Engineer: The target is a carrier domain-containing protein from Alphaproteobacteria, possibly just one domain of it. The site spans helices and neighbouring loops, and the binder is a nanobody.

The target sequence is: MQPDAIYPQLGEIFREVFADPSLVITPDTKSSDISGWDSGRMIELIVAAETEFGIRFTTRDVDGMAKVADFVRLIAQKTGSAP

The starting nanobody is: EVQLLESGGGLVQPGGSLRLSCAASGFTSLFAVLSWVRQAPGKGPEWVSGIHESNDNTYYADSVQGRFTISRDNSKNTLYLQMNSLRAEDTAVYYCARTIFILDDSGNRKGEVLSRGQGTLVTVSS

Computed backbone of the complex, before any changes:
Amino acid sequence: MQPDAIYPQLGEIFREVFADPSLVITPDTKSSDISGWDSGRMIELIVAAETEFGIRFTTRDVDGMAKVADFVRLIAQKTGSAP
Amino acid sequence: EVQLLESGGGLVQPGGSLRLSCAASGFTSLFAVLSWVRQAPGKGPEWVSGIHESNDNTYYADSVQGRFTISRDNSKNTLYLQMNSLRAEDTAVYYCARTIFILDDSGNRKGEVLSRGQGTLVTVSS
């Protein structure tokens, strides 16, 4: 799945998890940029992404996610973004 | 190698206070949390408290809420746990850890320790 298709879907997940219809993600979005970032919402984001994209993240995958661009990169990799 | 090194454990009376320290370097993550995890004799690990990289988002288990305070000094790359009003049930080996919280396929909450130190023993006994 290509990143330009992933960002809209991931953005919707963020809006739902944080209950903020105005929330917008960018490739550089970090946890410090989002109000209400807590441990429960971190779990919800990961689970929602696994469900939406039909994938599983390892703990190493999650450890490597410093910003939203990293999240999108791993989704693209795991969904088999073949030409 | 990831360097998490705890210190500050010891023997303390019930109602007493103790401050744990952890040397922790180079931490940035969207989902990982710097945490204190404890393991009492004969029991499984229990997550105690965590702080996100923004250092304004702190988290506490119900068992320690209001008694323990987590903090971080980024200039010293040091994580702290201030433990007040200590009880015998707080006796455990305390670990500094990088953690992530996920749900398994059955919907059960699962805490994953990404890395941890060797631990520091806290004994609360009269």

How do the two meet?

Analyst: Numbering runs sequentially along each chain, without an antibody scheme. In the binder's CDR1 loop, Leu30 and Phe31 lie against a largely hydrophobic patch around target Met65. CDR2 sits by target Trp37 and Ser39, while CDR3 reaches target Ile43, Thr59 and Asp63. All structures and binding effects here are computed, not measured.

Engineer: What happens with phenylalanine 31 to arginine in CDR1, plus arginine 98 to glutamine in CDR3?

Analyst: The pair is predicted to be strongly deleterious. Binder Phe31 nestles among target Trp37, Met42, Leu45, Ile46, Val62, Met65 and Phe71, and binder Arg98 forms a salt bridge with target Asp63. The variant cannot be placed reliably. Burying a charge and removing a salt bridge could each be costly, so the cause is unresolved. The start remains the best design so far.

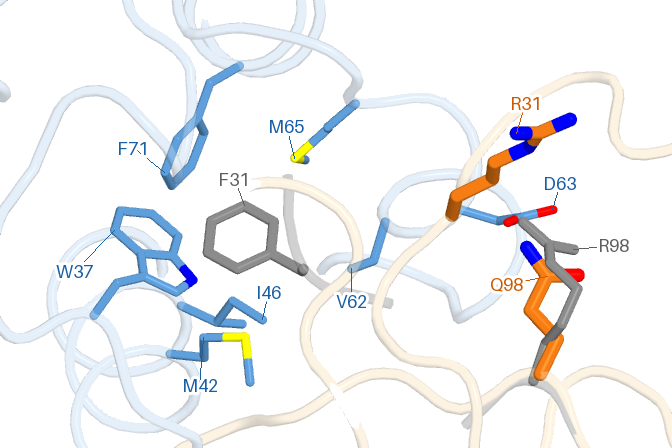
Phenylalanine 31 to arginine and arginine 98 to glutamine, overlaid on the earlier pose, with old side chains gray, new ones orange, and target residues including Trp37, Met42 and Asp63 blue. Throughout, dashed lines are the polar contacts of just the one model drawn; the discussion ignores those that don't recur across predictions.

Engineer: What about leucine 114 to isoleucine in CDR3?

Analyst: That edit is predicted to be neutral. Leucine rests against target Thr59 and Asp63. Isoleucine keeps only Asp63, which binder Ile100 now also touches. These similar side chains seem to trade minor contacts, and the starting design stays.

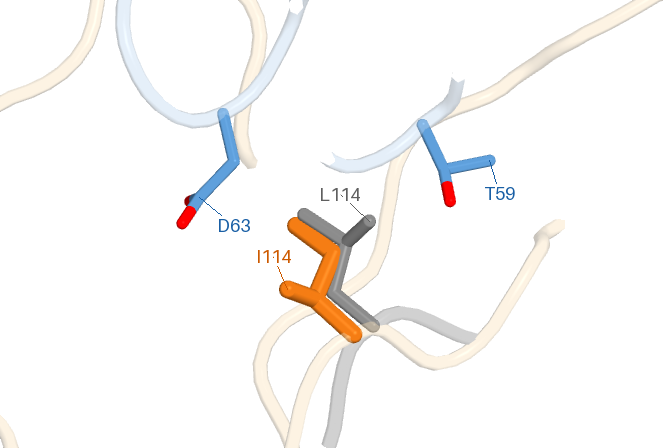
Leucine 114 to isoleucine, beside target Thr59 and Asp63.

Engineer: And tyrosine 59 to histidine in CDR2, with leucine 114 to asparagine?

Analyst: This variant is less likely to bind, by the model, and is set aside. Binder Tyr59 normally meets target Ser39, and Leu114 meets target Thr59 and Asp63, but the new arrangement is uncertain. A smaller ring or a polar replacement for leucine might weaken that packing.

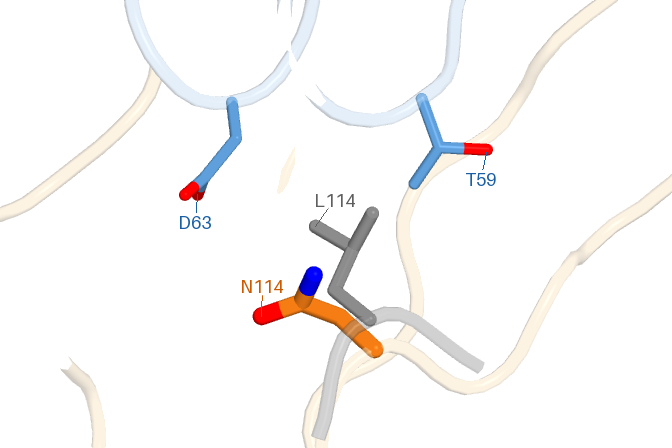
Leucine 114 to asparagine, with target Thr59 and Asp63.

Engineer: How does isoleucine 102 to valine fare alongside leucine 114 to isoleucine, both in CDR3?

Analyst: Together they are predicted to improve binding, giving a new best design so far. Position 102 only grazes target Ile43 with either side chain, and Ile114 again keeps target Asp63 while losing Thr59. Elsewhere, binder Arg109 gains packing and a hydrogen bond with target Ser39, and binder Ser54 leaves target Ser32. Since the edit at 114 is neutral alone, valine appears to matter, by itself or in combination, perhaps by letting the loop settle differently.

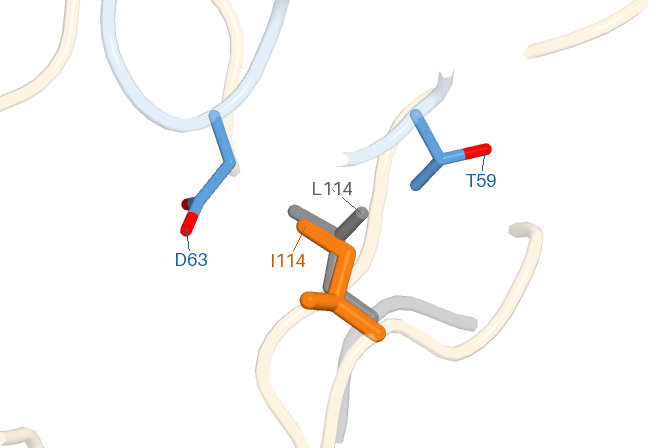
Leucine 114 to isoleucine, near target Thr59 and Asp63.

Engineer: From that design, what about threonine 28 to tryptophan in CDR1 and asparagine 57 to lysine in CDR2?

Analyst: They are predicted to impair binding severely, and neither is kept. Binder Thr28 just brushes target Ala66, while Asn57 hydrogen-bonds to the backbone of target Trp37. No dependable complex emerges for the variant. Tryptophan may be too bulky, or the long, charged lysine may fail to replace that bond.

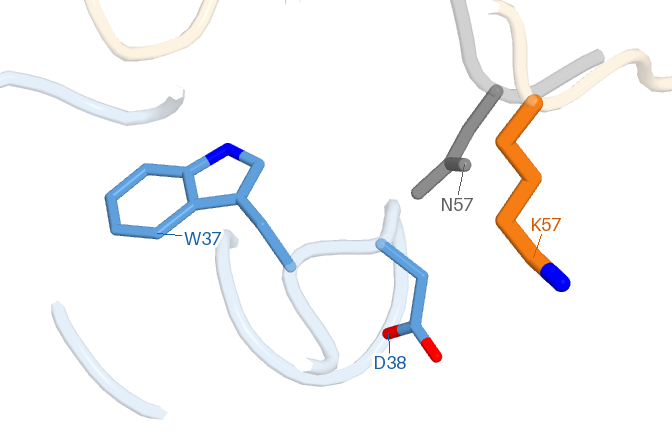
Asparagine 57 to lysine, beside target Trp37 and Asp38.

Engineer: What does leucine 30 to valine do in CDR1?

Analyst: It makes the nanobody far less likely to bind, by the model. Binder Leu30 contacts target Lys30, Ser31, Trp37, Met65, Ala66 and Lys67, and its backbone hydrogen-bonds to Trp37 and to the Met65 backbone. With valine, the placement becomes unreliable. Being shorter and branched nearer the backbone, valine may underfill the space or disturb those bonds. Leucine stays.

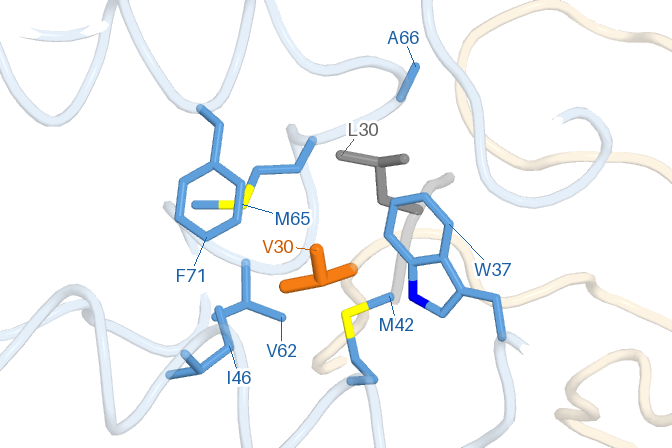
Leucine 30 to valine, among target residues including Trp37, Met65, Ala66 and Phe71.

Engineer: Suppose the edits are serine 29 to tyrosine and leucine 30 to aspartate, both in CDR1.

Analyst: That combination is predicted to be highly deleterious and is dropped. Binder Ser29 only skims target Ser31, Val62, Asp63, Met65 and Ala66, whereas Leu30 is closely packed. The new contacts cannot be read with confidence. Aspartate plausibly puts charge where a hydrophobic group fits, and tyrosine may crowd its surroundings.

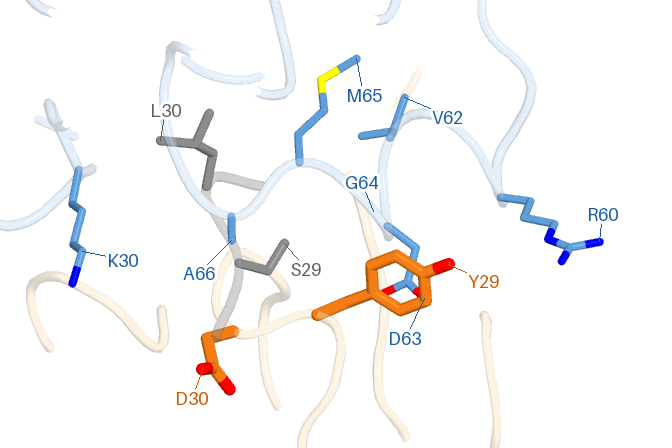
Leucine 30 to aspartate and serine 29 to tyrosine, overlaid on the earlier pose near target Lys30, Asp63, Met65 and Ala66.

Engineer: And serine 29 to isoleucine by itself?

Analyst: This edit is predicted to diminish binding sharply, so serine stays. Serine's light contacts do little to explain the loss, and the variant has no trustworthy placement. Possibly the loop passes so near the target that it needs a small, polar residue here.

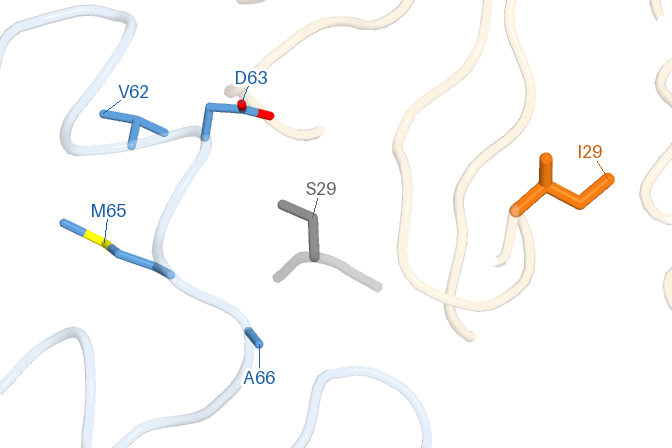
Serine 29 to isoleucine, overlaid on the earlier pose beside target Val62, Asp63, Met65 and Ala66.

Engineer: What about leucine 30 to phenylalanine, with phenylalanine 101 to glutamine in CDR3?

Analyst: By the model, this variant is much less likely to bind, and it is not carried forward. Binder Phe101 covers target Ser39, Met42 and Ile43, while Leu30 fits between target Trp37 and the Met65 loop. Where the replacements would sit is unclear. A rigid ring may not fit at 30, or glutamine may cover the hydrophobic helix surface poorly.

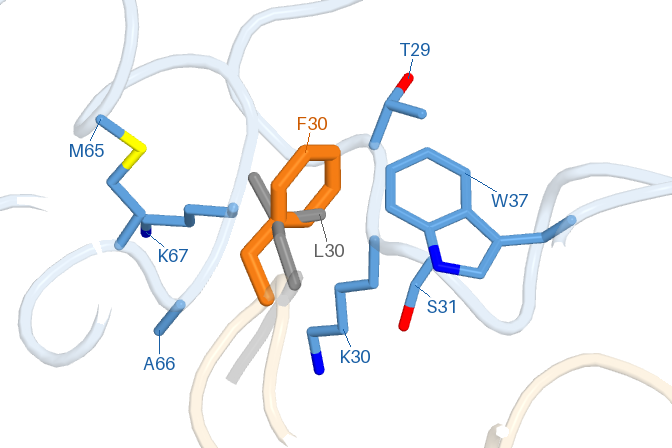
Leucine 30 to phenylalanine, with target residues including Lys30, Trp37, Met65 and Lys67.

Engineer: How does phenylalanine 31 to valine compare?

Analyst: It is predicted to impair binding greatly, so Phe31 remains. The ring reaches into the target's cluster around Met42, Leu45, Ile46 and Phe71, and with valine the model finds no convincing fit. Hydrophobic character alone seems insufficient without the ring's size and reach.

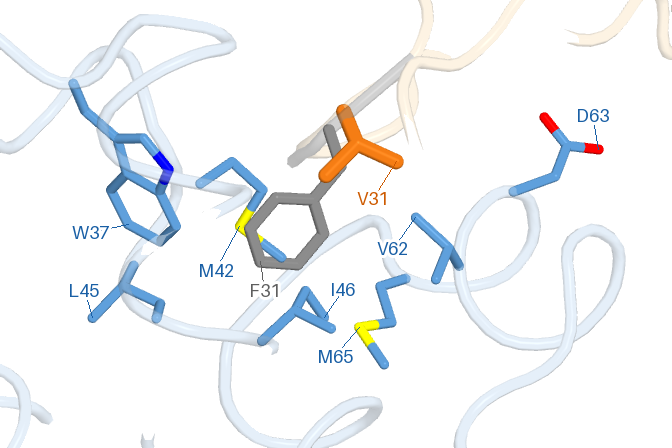
Phenylalanine 31 to valine, among target residues including Trp37, Met42, Leu45 and Ile46.

Engineer: What follows from serine 29 to aspartate and arginine 98 to tyrosine?

Analyst: These edits are predicted to be strongly deleterious, and both are left behind. They replace the lightly touching serine and the salt-bridge partner of target Asp63, leaving the binding geometry in doubt. Adding negative charge near Asp63 while removing positive charge is plausibly unfavorable, though the effects cannot be separated.

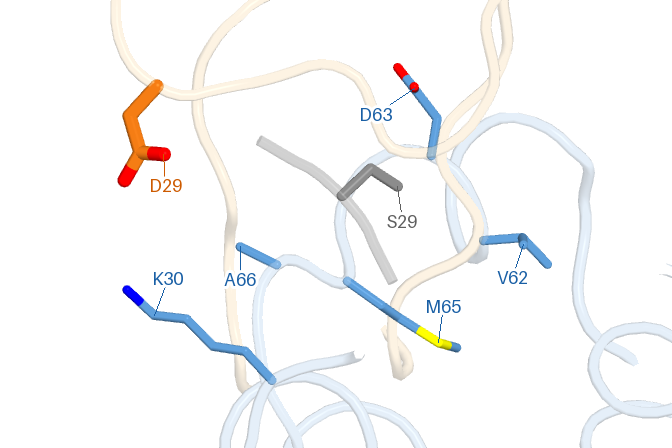
Serine 29 to aspartate, overlaid on the earlier pose near target Lys30, Asp63 and Met65.

Engineer: What does isoleucine 100 to phenylalanine do in CDR3?

Analyst: It is predicted to boost binding, and this becomes the best design so far. Both side chains lie against target Thr59 and Val62. Elsewhere, binder Val33 gains contact with target Met42, and binder Ser54 regains target Ser32. Packing is lost between binder Tyr59 and target Asp38, and between binder Arg109 and target Ser39 and Ile43. The larger side chain may seat the nanobody somewhat differently.

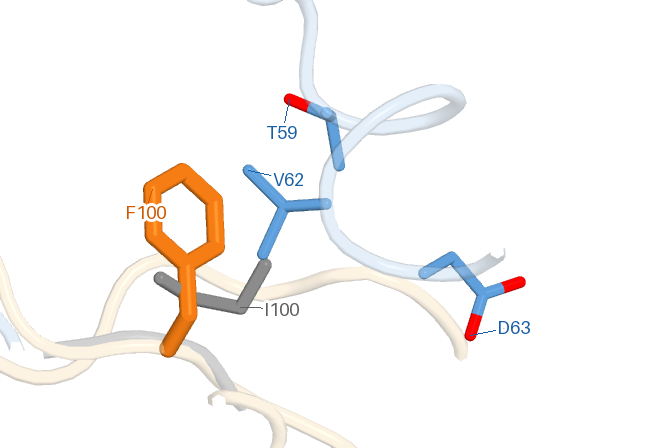
Isoleucine 100 to phenylalanine, beside target Thr59, Val62 and Asp63.

Engineer: And histidine 52 to glutamine in CDR2, with arginine 109 to threonine in CDR3?

Analyst: The pair is predicted to be beneficial, and both edits carry forward. Binder His52 rests on target Trp37 and Met42, whereas Gln52 keeps Met42 and hydrogen-bonds to the Trp37 backbone. Binder Thr109 gives up arginine's hydrogen bond to target Ser39 and only brushes Ser39 and Ile43. Binder Phe31 also loses contact with target Trp37. The flexible amide's new bond may outweigh those losses, but this variant alone cannot assign credit.

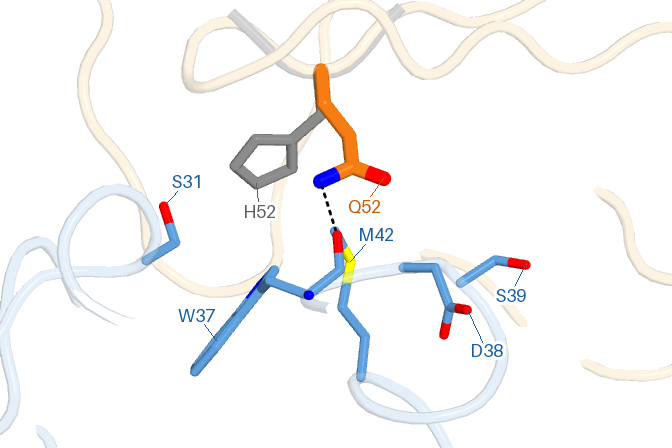
Histidine 52 to glutamine, with target residues including Trp37, Ser39 and Met42.

Engineer: What happens with glutamine 52 to histidine, leaving binder Thr109 in place?

Analyst: The reversal is predicted to diminish binding greatly, so Gln52 stays. Histidine still touches target Met42 but lacks the bond to the Trp37 backbone. Although binder Phe31 regains target Trp37, binder Ser54 loses target Ser32, and binder Tyr59 loses a hydrogen bond to the target's Ser39 backbone. This points to glutamine as the useful edit in the previous pair, perhaps because it positions CDR2 well.

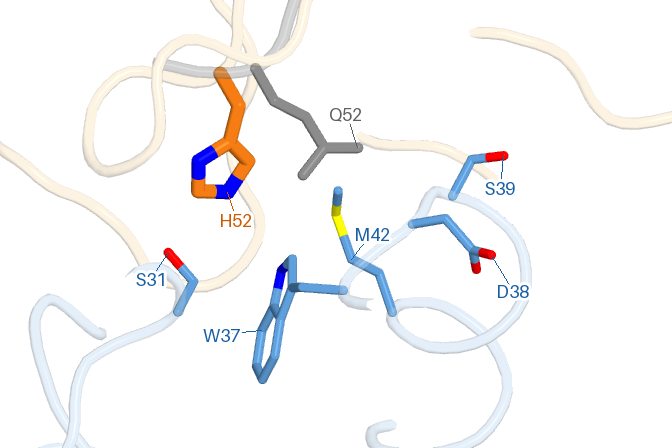
Glutamine 52 to histidine, with target residues including Trp37, Ser39 and Met42.

Engineer: What about phenylalanine 100 to methionine?

Analyst: This variant is more likely to bind, by the model, and becomes the best design so far. Methionine keeps the contacts with target Thr59 and Val62. The backbone of binder Ser29 gains a hydrogen bond to target Ser31, and binder Glu112 now meets target Thr59. A long, flexible side chain may follow this surface better than branched isoleucine or a rigid ring.

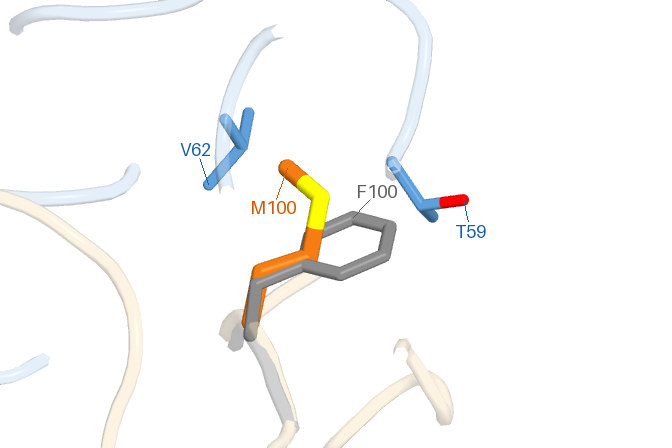
Phenylalanine 100 to methionine, against target Thr59 and Val62.

Engineer: How does leucine 30 to tryptophan fare?

Analyst: It is predicted to be highly deleterious, and leucine is retained. Binder Leu30 here fits against target Lys30, Trp37, Met65, Ala66, Lys67 and Phe71, with its backbone bonds intact. Tryptophan yields no reliable arrangement, probably because it is too large. With valine also unfavorable, the space seems selective for shape.

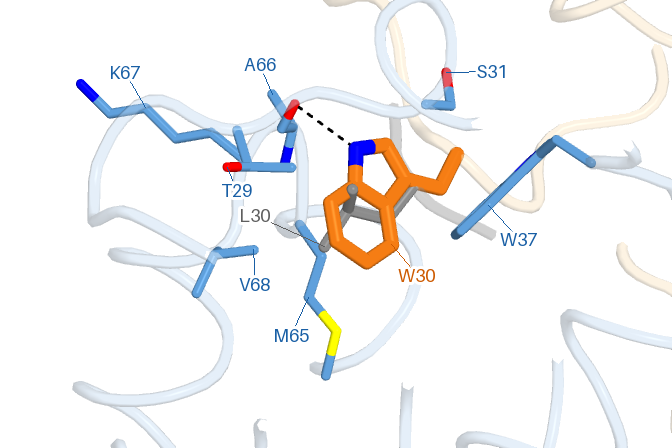
Leucine 30 to tryptophan, among target residues including Trp37, Met65, Lys67 and Val68.

Engineer: And phenylalanine 31 to isoleucine, with methionine 100 to threonine?

Analyst: Together they are predicted to impair binding severely, and neither is kept. Binder Phe31 fills the hydrophobic cluster and Met100 covers target Thr59 and Val62, while their replacements cannot be confidently located. Both are shorter and may leave gaps. That agrees with valine at 31, though either edit could contribute.

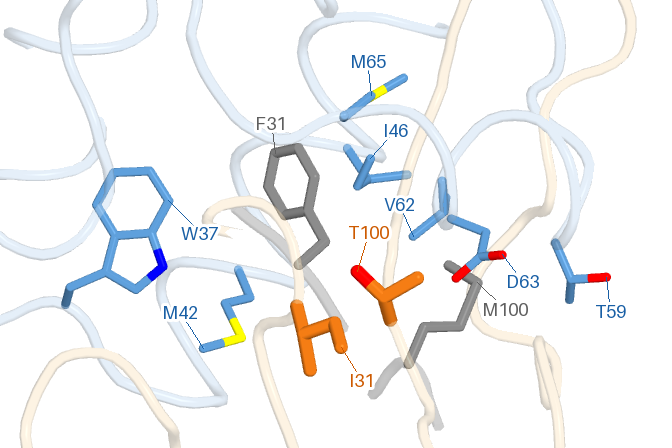
Phenylalanine 31 to isoleucine and methionine 100 to threonine, overlaid on the earlier pose near target Met42, Ile46, Thr59 and Val62.

Engineer: Which design is best overall?

Analyst: The one carrying Gln52, Met100, Val102, Thr109 and Ile114. By the model, it is far more likely to bind than the start, and its interface is predicted with confidence.

Its sequence is: EVQLLESGGGLVQPGGSLRLSCAASGFTSLFAVLSWVRQAPGKGPEWVSGIQESNDNTYYADSVQGRFTISRDNSKNTLYLQMNSLRAEDTAVYYCARTMFVLDDSGNTKGEVISRGQGTLVTVSS

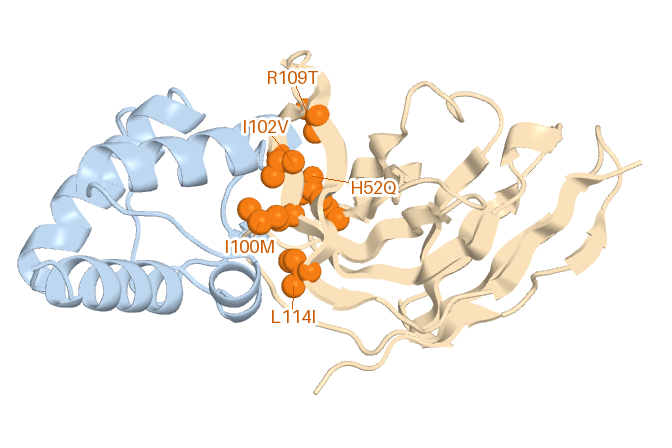
The whole final complex, with the target pale blue, the binder pale orange and side chains that differ from the start as orange spheres.

Engineer: What does this target want from a binder?

Analyst: The predictions favor a closely fitted hydrophobic anchor in CDR1. Binder Leu30 sits between target Trp37 and the Met65 loop, secured by backbone hydrogen bonds, and binder Phe31 reaches toward target Met42, Leu45, Ile46 and Phe71. Beside them, the binder's small Ser29 hydrogen-bonds to target Ser31 and the Met65 backbone.

Around that anchor, they favor glutamine at 52 to bond with the target's Trp37 backbone, and a flexible hydrophobic residue at 100 over target Thr59 and Val62. Binder Val102 and Ile114 are favored as a pair. The best design also keeps Arg98 opposite target Asp63, Tyr59 by target Ser39 and Phe101 over target Met42 and Ile43, although those positions change only in paired edits.

The predictions argue against shrinking or enlarging binder Leu30, shortening Phe31 or adding bulk at Ser29. More tentatively, they also disfavor putting charge at those positions or giving up the salt bridge to target Asp63.